User: The target is oxidation resistance protein 1 from Chromadorea: MSPVLLIIRDTTGNVFGAVASTAIKPQDHYYGTGATTLLWRFEGEYPKRSAVDYRWTGANQFFTNASKECLTFGAGGGHFGLWLDAELNRGRTQRCETFDNEPLTGGESDFFVQDVEAFGFSM

The starting nanobody, numbered sequentially rather than by an antibody scheme, is: QVKLEESGGGLVQAGGSLRLSCAASGSIRHIAVTGWFRQAPGKEREFVADIASYDDNTYYADSVKGRFTIYRDNYKNTVYLQMNSLKPEDTAVYYCNALNSLTGENYWGQGTQVTVSS

Predicted complex (target, then binder):
Amino acid sequence: MSPVLLIIRDTTGNVFGAVASTAIKPQDHYYGTGATTLLWRFEGEYPKRSAVDYRWTGANQFFTNASKECLTFGAGGGHFGLWLDAELNRGRTQRCETFDNEPLTGGESDFFVQDVEAFGFSM
Amino acid sequence: QVKLEESGGGLVQAGGSLRLSCAASGSIRHIAVTGWFRQAPGKEREFVADIASYDDNTYYADSVKGRFTIYRDNYKNTVYLQMNSLKPEDTAVYYCNALNSLTGENYWGQGTQVTVSS
């Protein structure tokens, strides 16, 4: 099992993302584990930034869903924690019950993607 | 565009049962999660239960666990909330919510009143 670190930079300079418990593949269900899956963001300004992470609350198990239409991490309470469209051009982030996260942009719920990077790592 | 229509609310005595319905219409093939929330007078809206469209996974607030059951009928495009062993504390307006995977947006119904008398 190889977790994946997802890093997103939006067009206004925010940096945030998720850790997925395994490779991101289209599936017909939510998958992942609460021990590994999380959301994160940087806050603060140059030259100092701090990482904030949002870990599983235990409220549900809507960790990761990938389909031909979108990629999501976290759901419930009426919102996705992190939602990306299929072409990775834009996204949406709001508080969700899975992670009790703040909007990962630090403010706006909608964002446009400038860069997306994904890194696998061994545990 | 998704439209949600709740029904099934009403007045019931404590210990009784009601079944709420949330019928979805419009661009419904992209609904990822359907859920129920409730709001009592003077309180914030709170989560009650939800169900995933893909695999029937369900989740419940602790206050309703064991008493309420959420389930869906794909033929009718309807999600139900069976509420048993109702208590006066369950009195609230119940709202249906649908989370859309294509747009990342959610949709709310107009609500249905549930009143549980002692």

Reply: Every structure and binding outcome discussed here is computed rather than measured.

User: The first step is N97S, at a binder framework residue that grazes target G78. Is it affinity-enhancing, affinity-reducing or affinity-neutral?

Reply: Predicted to be affinity-reducing. The variant has no reliable placement on the target, and so faint an original contact does not explain why. The starting sequence remains the working design.

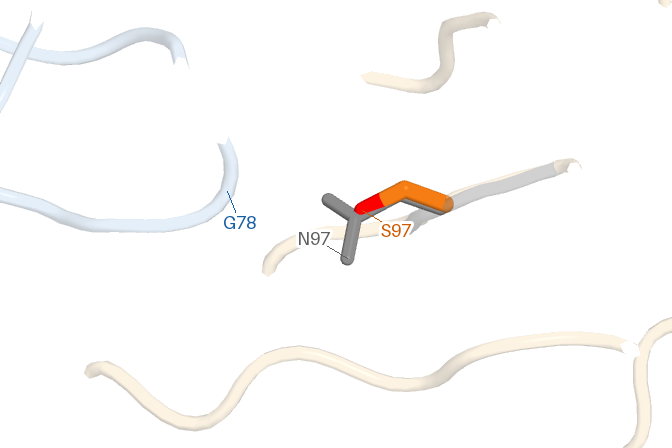
N97S is overlaid on the earlier pose near target G78, with the old side chain gray, the new one orange and the target blue. Dashes in these pictures mark polar contacts in a single prediction; some don't hold up in repeat predictions, and the text doesn't count them.

User: In the binder's CDR3 loop, G104 makes a backbone hydrogen bond to target R92. Is G104Q expected to enhance or reduce affinity?

Reply: Expected to reduce it, so G104 stays. The bound arrangement becomes uncertain. Glycine may allow a close approach or a backbone shape that glutamine cannot.

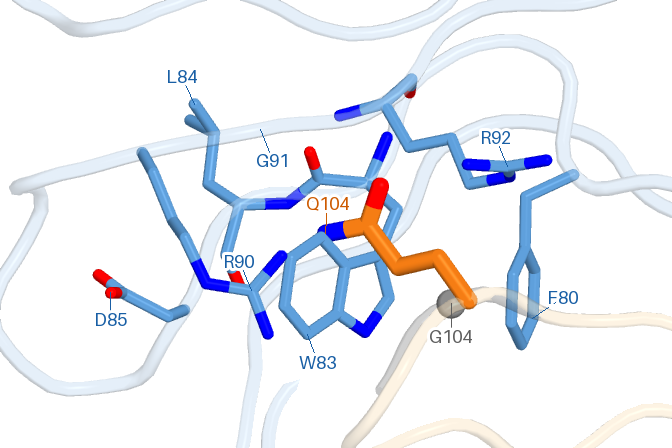
G104Q is overlaid on the earlier pose near target F80, W83, R90 and R92.

User: Binder A32 rests against target F80, binder D50 brushes target F62 and G76, and G104 bonds to target R92. With A32M, D50F and G104L together, is binding tightened or loosened?

Reply: Loosened, going by the prediction, and none is kept. No dependable complex emerges. All three add bulk, so crowding is plausible, but no single substitution can be blamed.

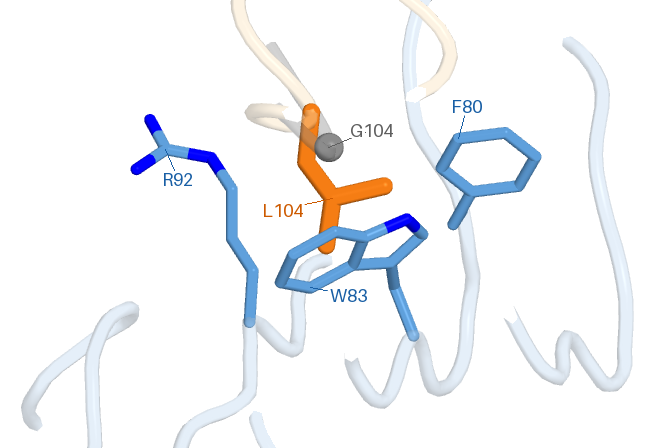
G104L is overlaid on the earlier pose near target F80, W83 and R92.

User: Next come Y59N, S101V and G104A. Binder Y59 lies against target A59 and N60, binder S101 hydrogen-bonds to target E69 and W83, and G104 to target R92. Better, worse or tie?

Reply: Predicted worse, with no clear pose, so the working design stands. Losing the ring or the serine hydroxyl could matter. Each G104 replacement has fared badly, though only G104Q isolates that position.

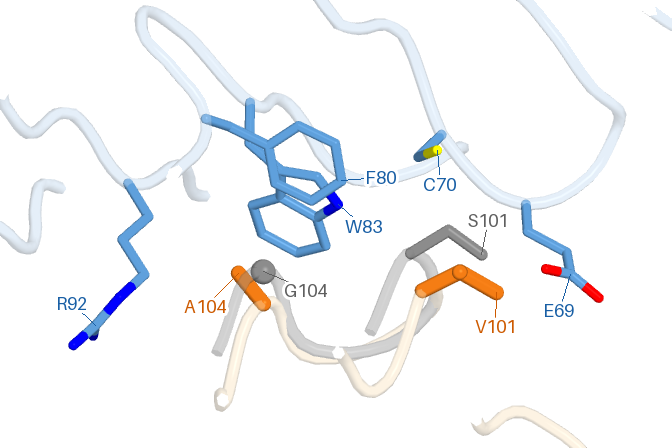
G104A and S101V are overlaid on the earlier pose near target E69, C70, F80, W83 and R92.

User: Binder T103, in CDR3, skims target W83 and R90. How would you categorise T103N?

Reply: As affinity-reducing in the prediction, so it is dropped. The binder can no longer be placed with confidence. The contacts reveal little, though branched threonine might help shape the loop.

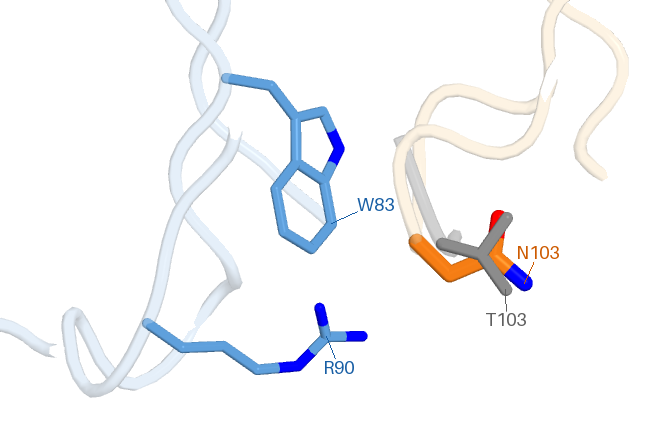
T103N is overlaid on the earlier pose near target W83 and R90.

User: Binder R29, in CDR1, has no consistent contact with the target. Should R29S enhance or reduce affinity?

Reply: It is expected to enhance it, and joins the working design. S29 only grazes target E69, which hardly explains the gain. A smaller, uncharged residue may let CDR1 settle more comfortably.

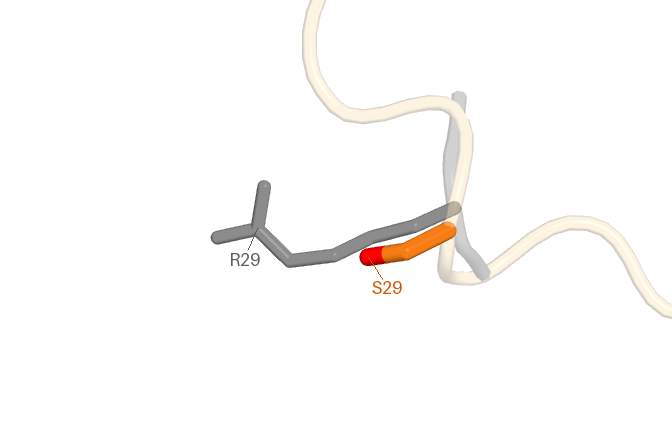
R29S is shown with no target residue close enough to draw.

User: Binder V33, also in CDR1, sits against target Y30 and F62. Does V33I tighten or loosen binding?

Reply: It tightens predicted binding greatly and is carried forward. I33 meets the same rings, while binder Y59 loses its packing against target A59. Isoleucine's extra carbon probably fills the space beside these aromatic residues more completely.

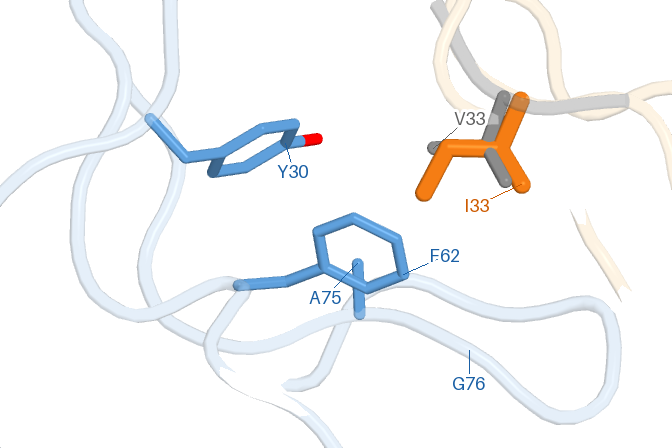
V33I is shown with target Y30, F62, A75 and G76.

User: Binder L99, in CDR3, nestles against target G78, H79 and F80. Tag L99T as better, worse or tie.

Reply: Far worse, as computed, so L99 stays. No trustworthy pose remains. Threonine is shorter and more polar, and probably cannot cover this patch as leucine does.

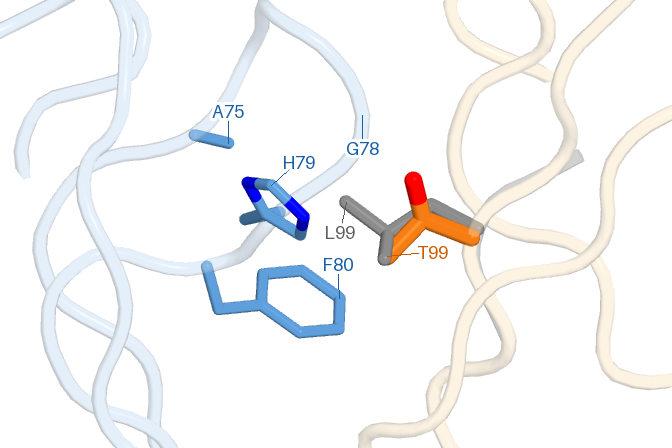
L99T is shown with target A75, G78, H79 and F80.

User: Binder N100 lightly touches target F80 and W83. Is N100I enhancing, reducing or neutral for affinity?

Reply: Predicted to be reducing, so it is not adopted here. I100 touches the same residues just as lightly. Elsewhere, binder Y59 regains target A59 but loses its packing against target Q61 and F62 and its hydrogen bond to the Q61 backbone. The cost may therefore come from a shift in how the binder sits.

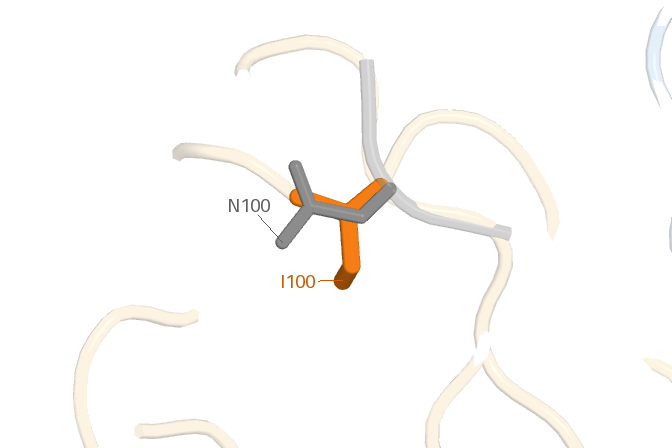
N100I is shown with no target residue close enough to draw.

User: In the working design, Y59 of CDR2 lies along target N60, Q61 and F62 and bonds to the Q61 backbone. What is expected of Y59T?

Reply: It is expected to reduce affinity sharply, and Y59 is retained. The variant's placement is unresolved. Threonine also has a hydroxyl, but likely lacks the reach and broad surface to reproduce tyrosine's contacts.

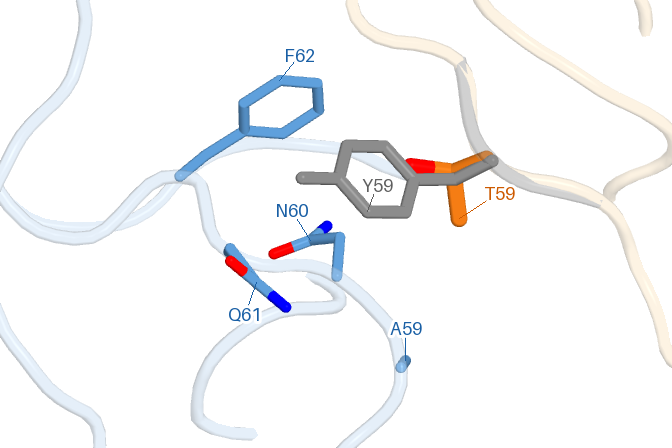
Y59T is overlaid on the earlier pose near target A59, N60, Q61 and F62.

User: Binder D55, in CDR2, leans on target H29. With D55N, is binding tightened or loosened?

Reply: Seemingly neither in the model, so the working design is unchanged. N55 has no stable target contact, while binder Y54 gains packing against target H29 and Y30 and a hydrogen bond to the Y30 backbone. These changes may roughly cancel.

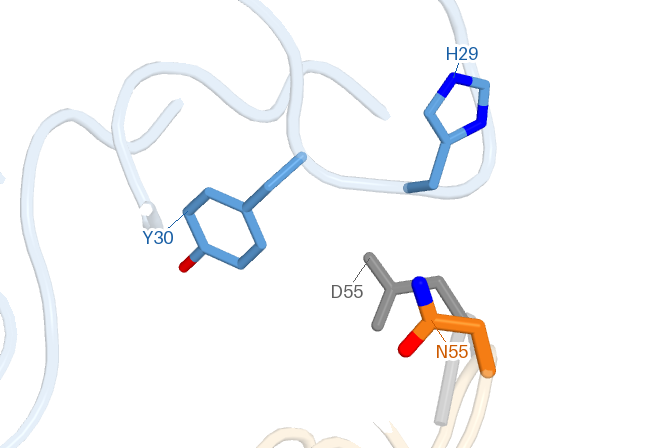
D55N is shown with target H29 and Y30.

User: Now Y54K, D55G and N100I come together. Binder Y54 contacts target D28, D55 contacts target H29, and N100 brushes target F80 and W83. Better, worse or tie?

Reply: Predicted far better, and all three enter the working design. K54 still meets target D28, G55 has no lasting contact, and I100 keeps the same faint ones. Adding lysine and removing aspartate may suit the acidic D28, although no salt bridge appears. No substitution can take the credit alone, and N100I was unfavorable by itself.

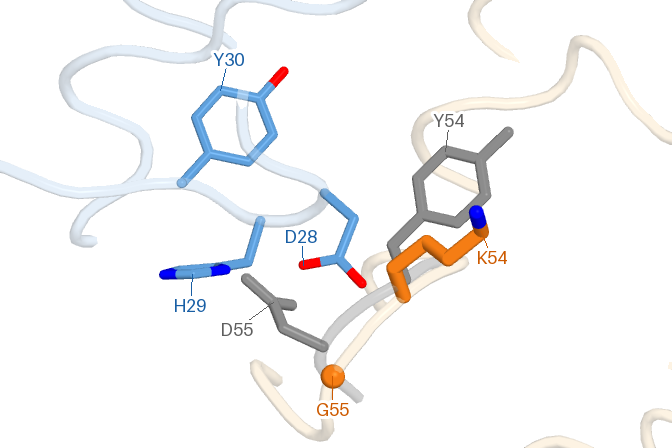
Y54K and D55G are shown with target D28, H29 and Y30.

User: Binder L102, in CDR3, presses against target E69 and bonds to it through its backbone. Which category fits L102R?

Reply: Roughly affinity-neutral, as predicted, so L102 stays. R102 forms a salt bridge with target E69 in place of the earlier contacts. That may be an even trade, since pairing charges means giving up favorable interactions with water.

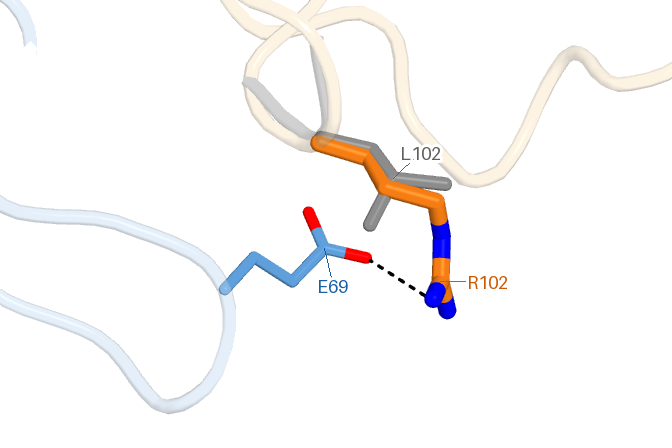
L102R is shown with target E69.

User: Binder L99 still covers target G78, H79 and F80. Is L99F expected to enhance or reduce affinity?

Reply: Expected to reduce it greatly, so it is discarded. The variant finds no convincing pose. With threonine also faring poorly, the site seems to need leucine's size and shape as well as its hydrophobicity.

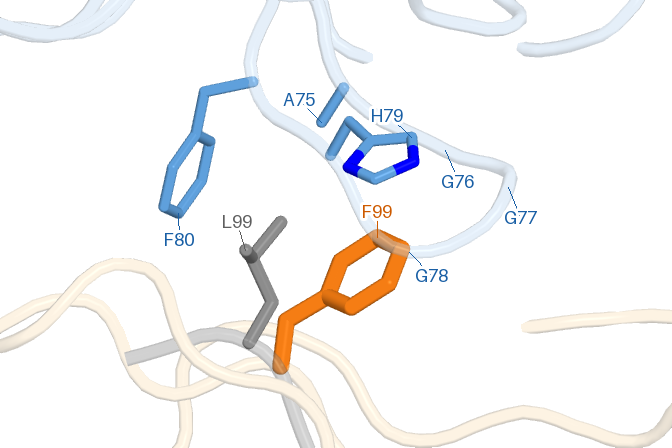
L99F is shown with target A75, G76, G77, G78, H79 and F80.

User: This step combines K54H, Y59G and L99Y. Binder K54 meets target D28, Y59 spans target N60 to F62, and L99 spans target G78 to F80. Tightened or loosened?

Reply: Greatly loosened in the prediction, and none is carried forward. H54 touches target D28 and H29, and Y99 keeps leucine's partners while adding a hydrogen bond to the target G78 backbone. G59, however, only skims target A59 and N60. Binder F37, F47 and N57 gain contacts with target G78, E97 and F62 respectively, and binder E105 loses target R92. Removing Y59 and enlarging L99 are both plausible causes, given earlier steps, but cannot be separated here.

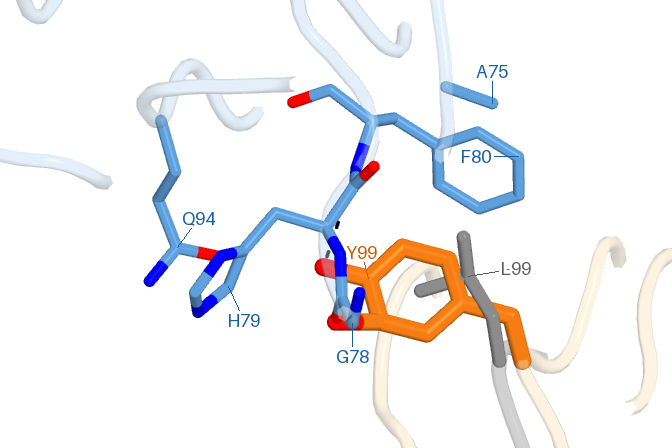
L99Y is shown with target A75, G78, H79, F80 and Q94.

User: Binder E105, in CDR3, rests on target R92. Is E105Q better, worse or a tie?

Reply: A predicted tie, so E105 remains. Q105 rests on the same arginine, suggesting that this contact depends little on the negative charge.

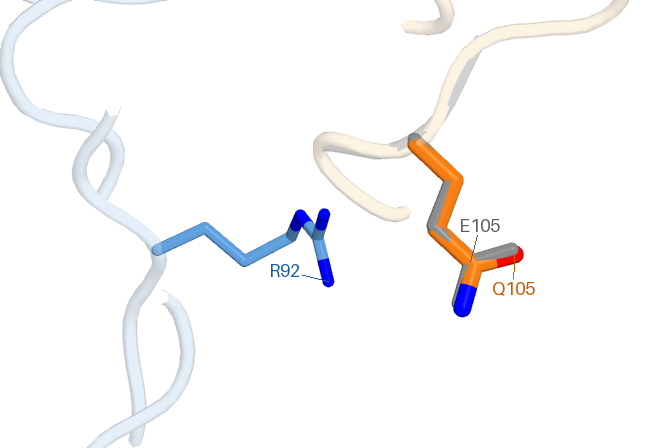
E105Q is shown with target R92.

User: Which design comes out best overall?

Reply: The one carrying R29S, V33I, Y54K, D55G and N100I, which is predicted to be far better than the start and has a confidently modelled interface: QVKLEESGGGLVQAGGSLRLSCAASGSISHIAITGWFRQAPGKEREFVADIASKGDNTYYADSVKGRFTIYRDNYKNTVYLQMNSLKPEDTAVYYCNALISLTGENYWGQGTQVTVSS

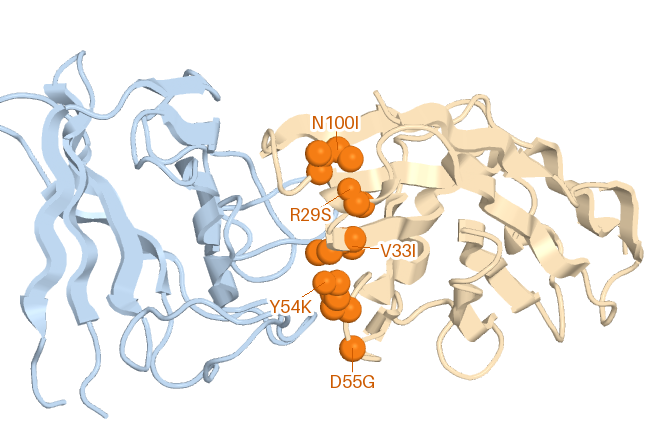
The final complex shows the target in pale blue and the binder in pale orange, with side chains that differ from the start as orange spheres.

User: What does this target want from a binder?

Reply: The predictions favor closely fitted packing around target F62 and F80. That means isoleucine at binder position 33 against target Y30 and F62, tyrosine at 59 along target N60 to F62, and leucine at 99 against target G78 to F80. They also favor serine over arginine at binder position 29, glycine at 104 beside target R92, and K54, G55 and I100 as a set. Binder H30, S101 and L102 supply modelled hydrogen bonds to target E69, though no step establishes their separate worth.

A salt bridge from binder position 102 or a neutral residue at 105 brings no predicted gain. The predictions argue against shrinking binder Y59, making L99 small and polar or aromatic, adding a side chain at G104, and assuming that lightly contacting residues such as binder N97 and T103 are free to change.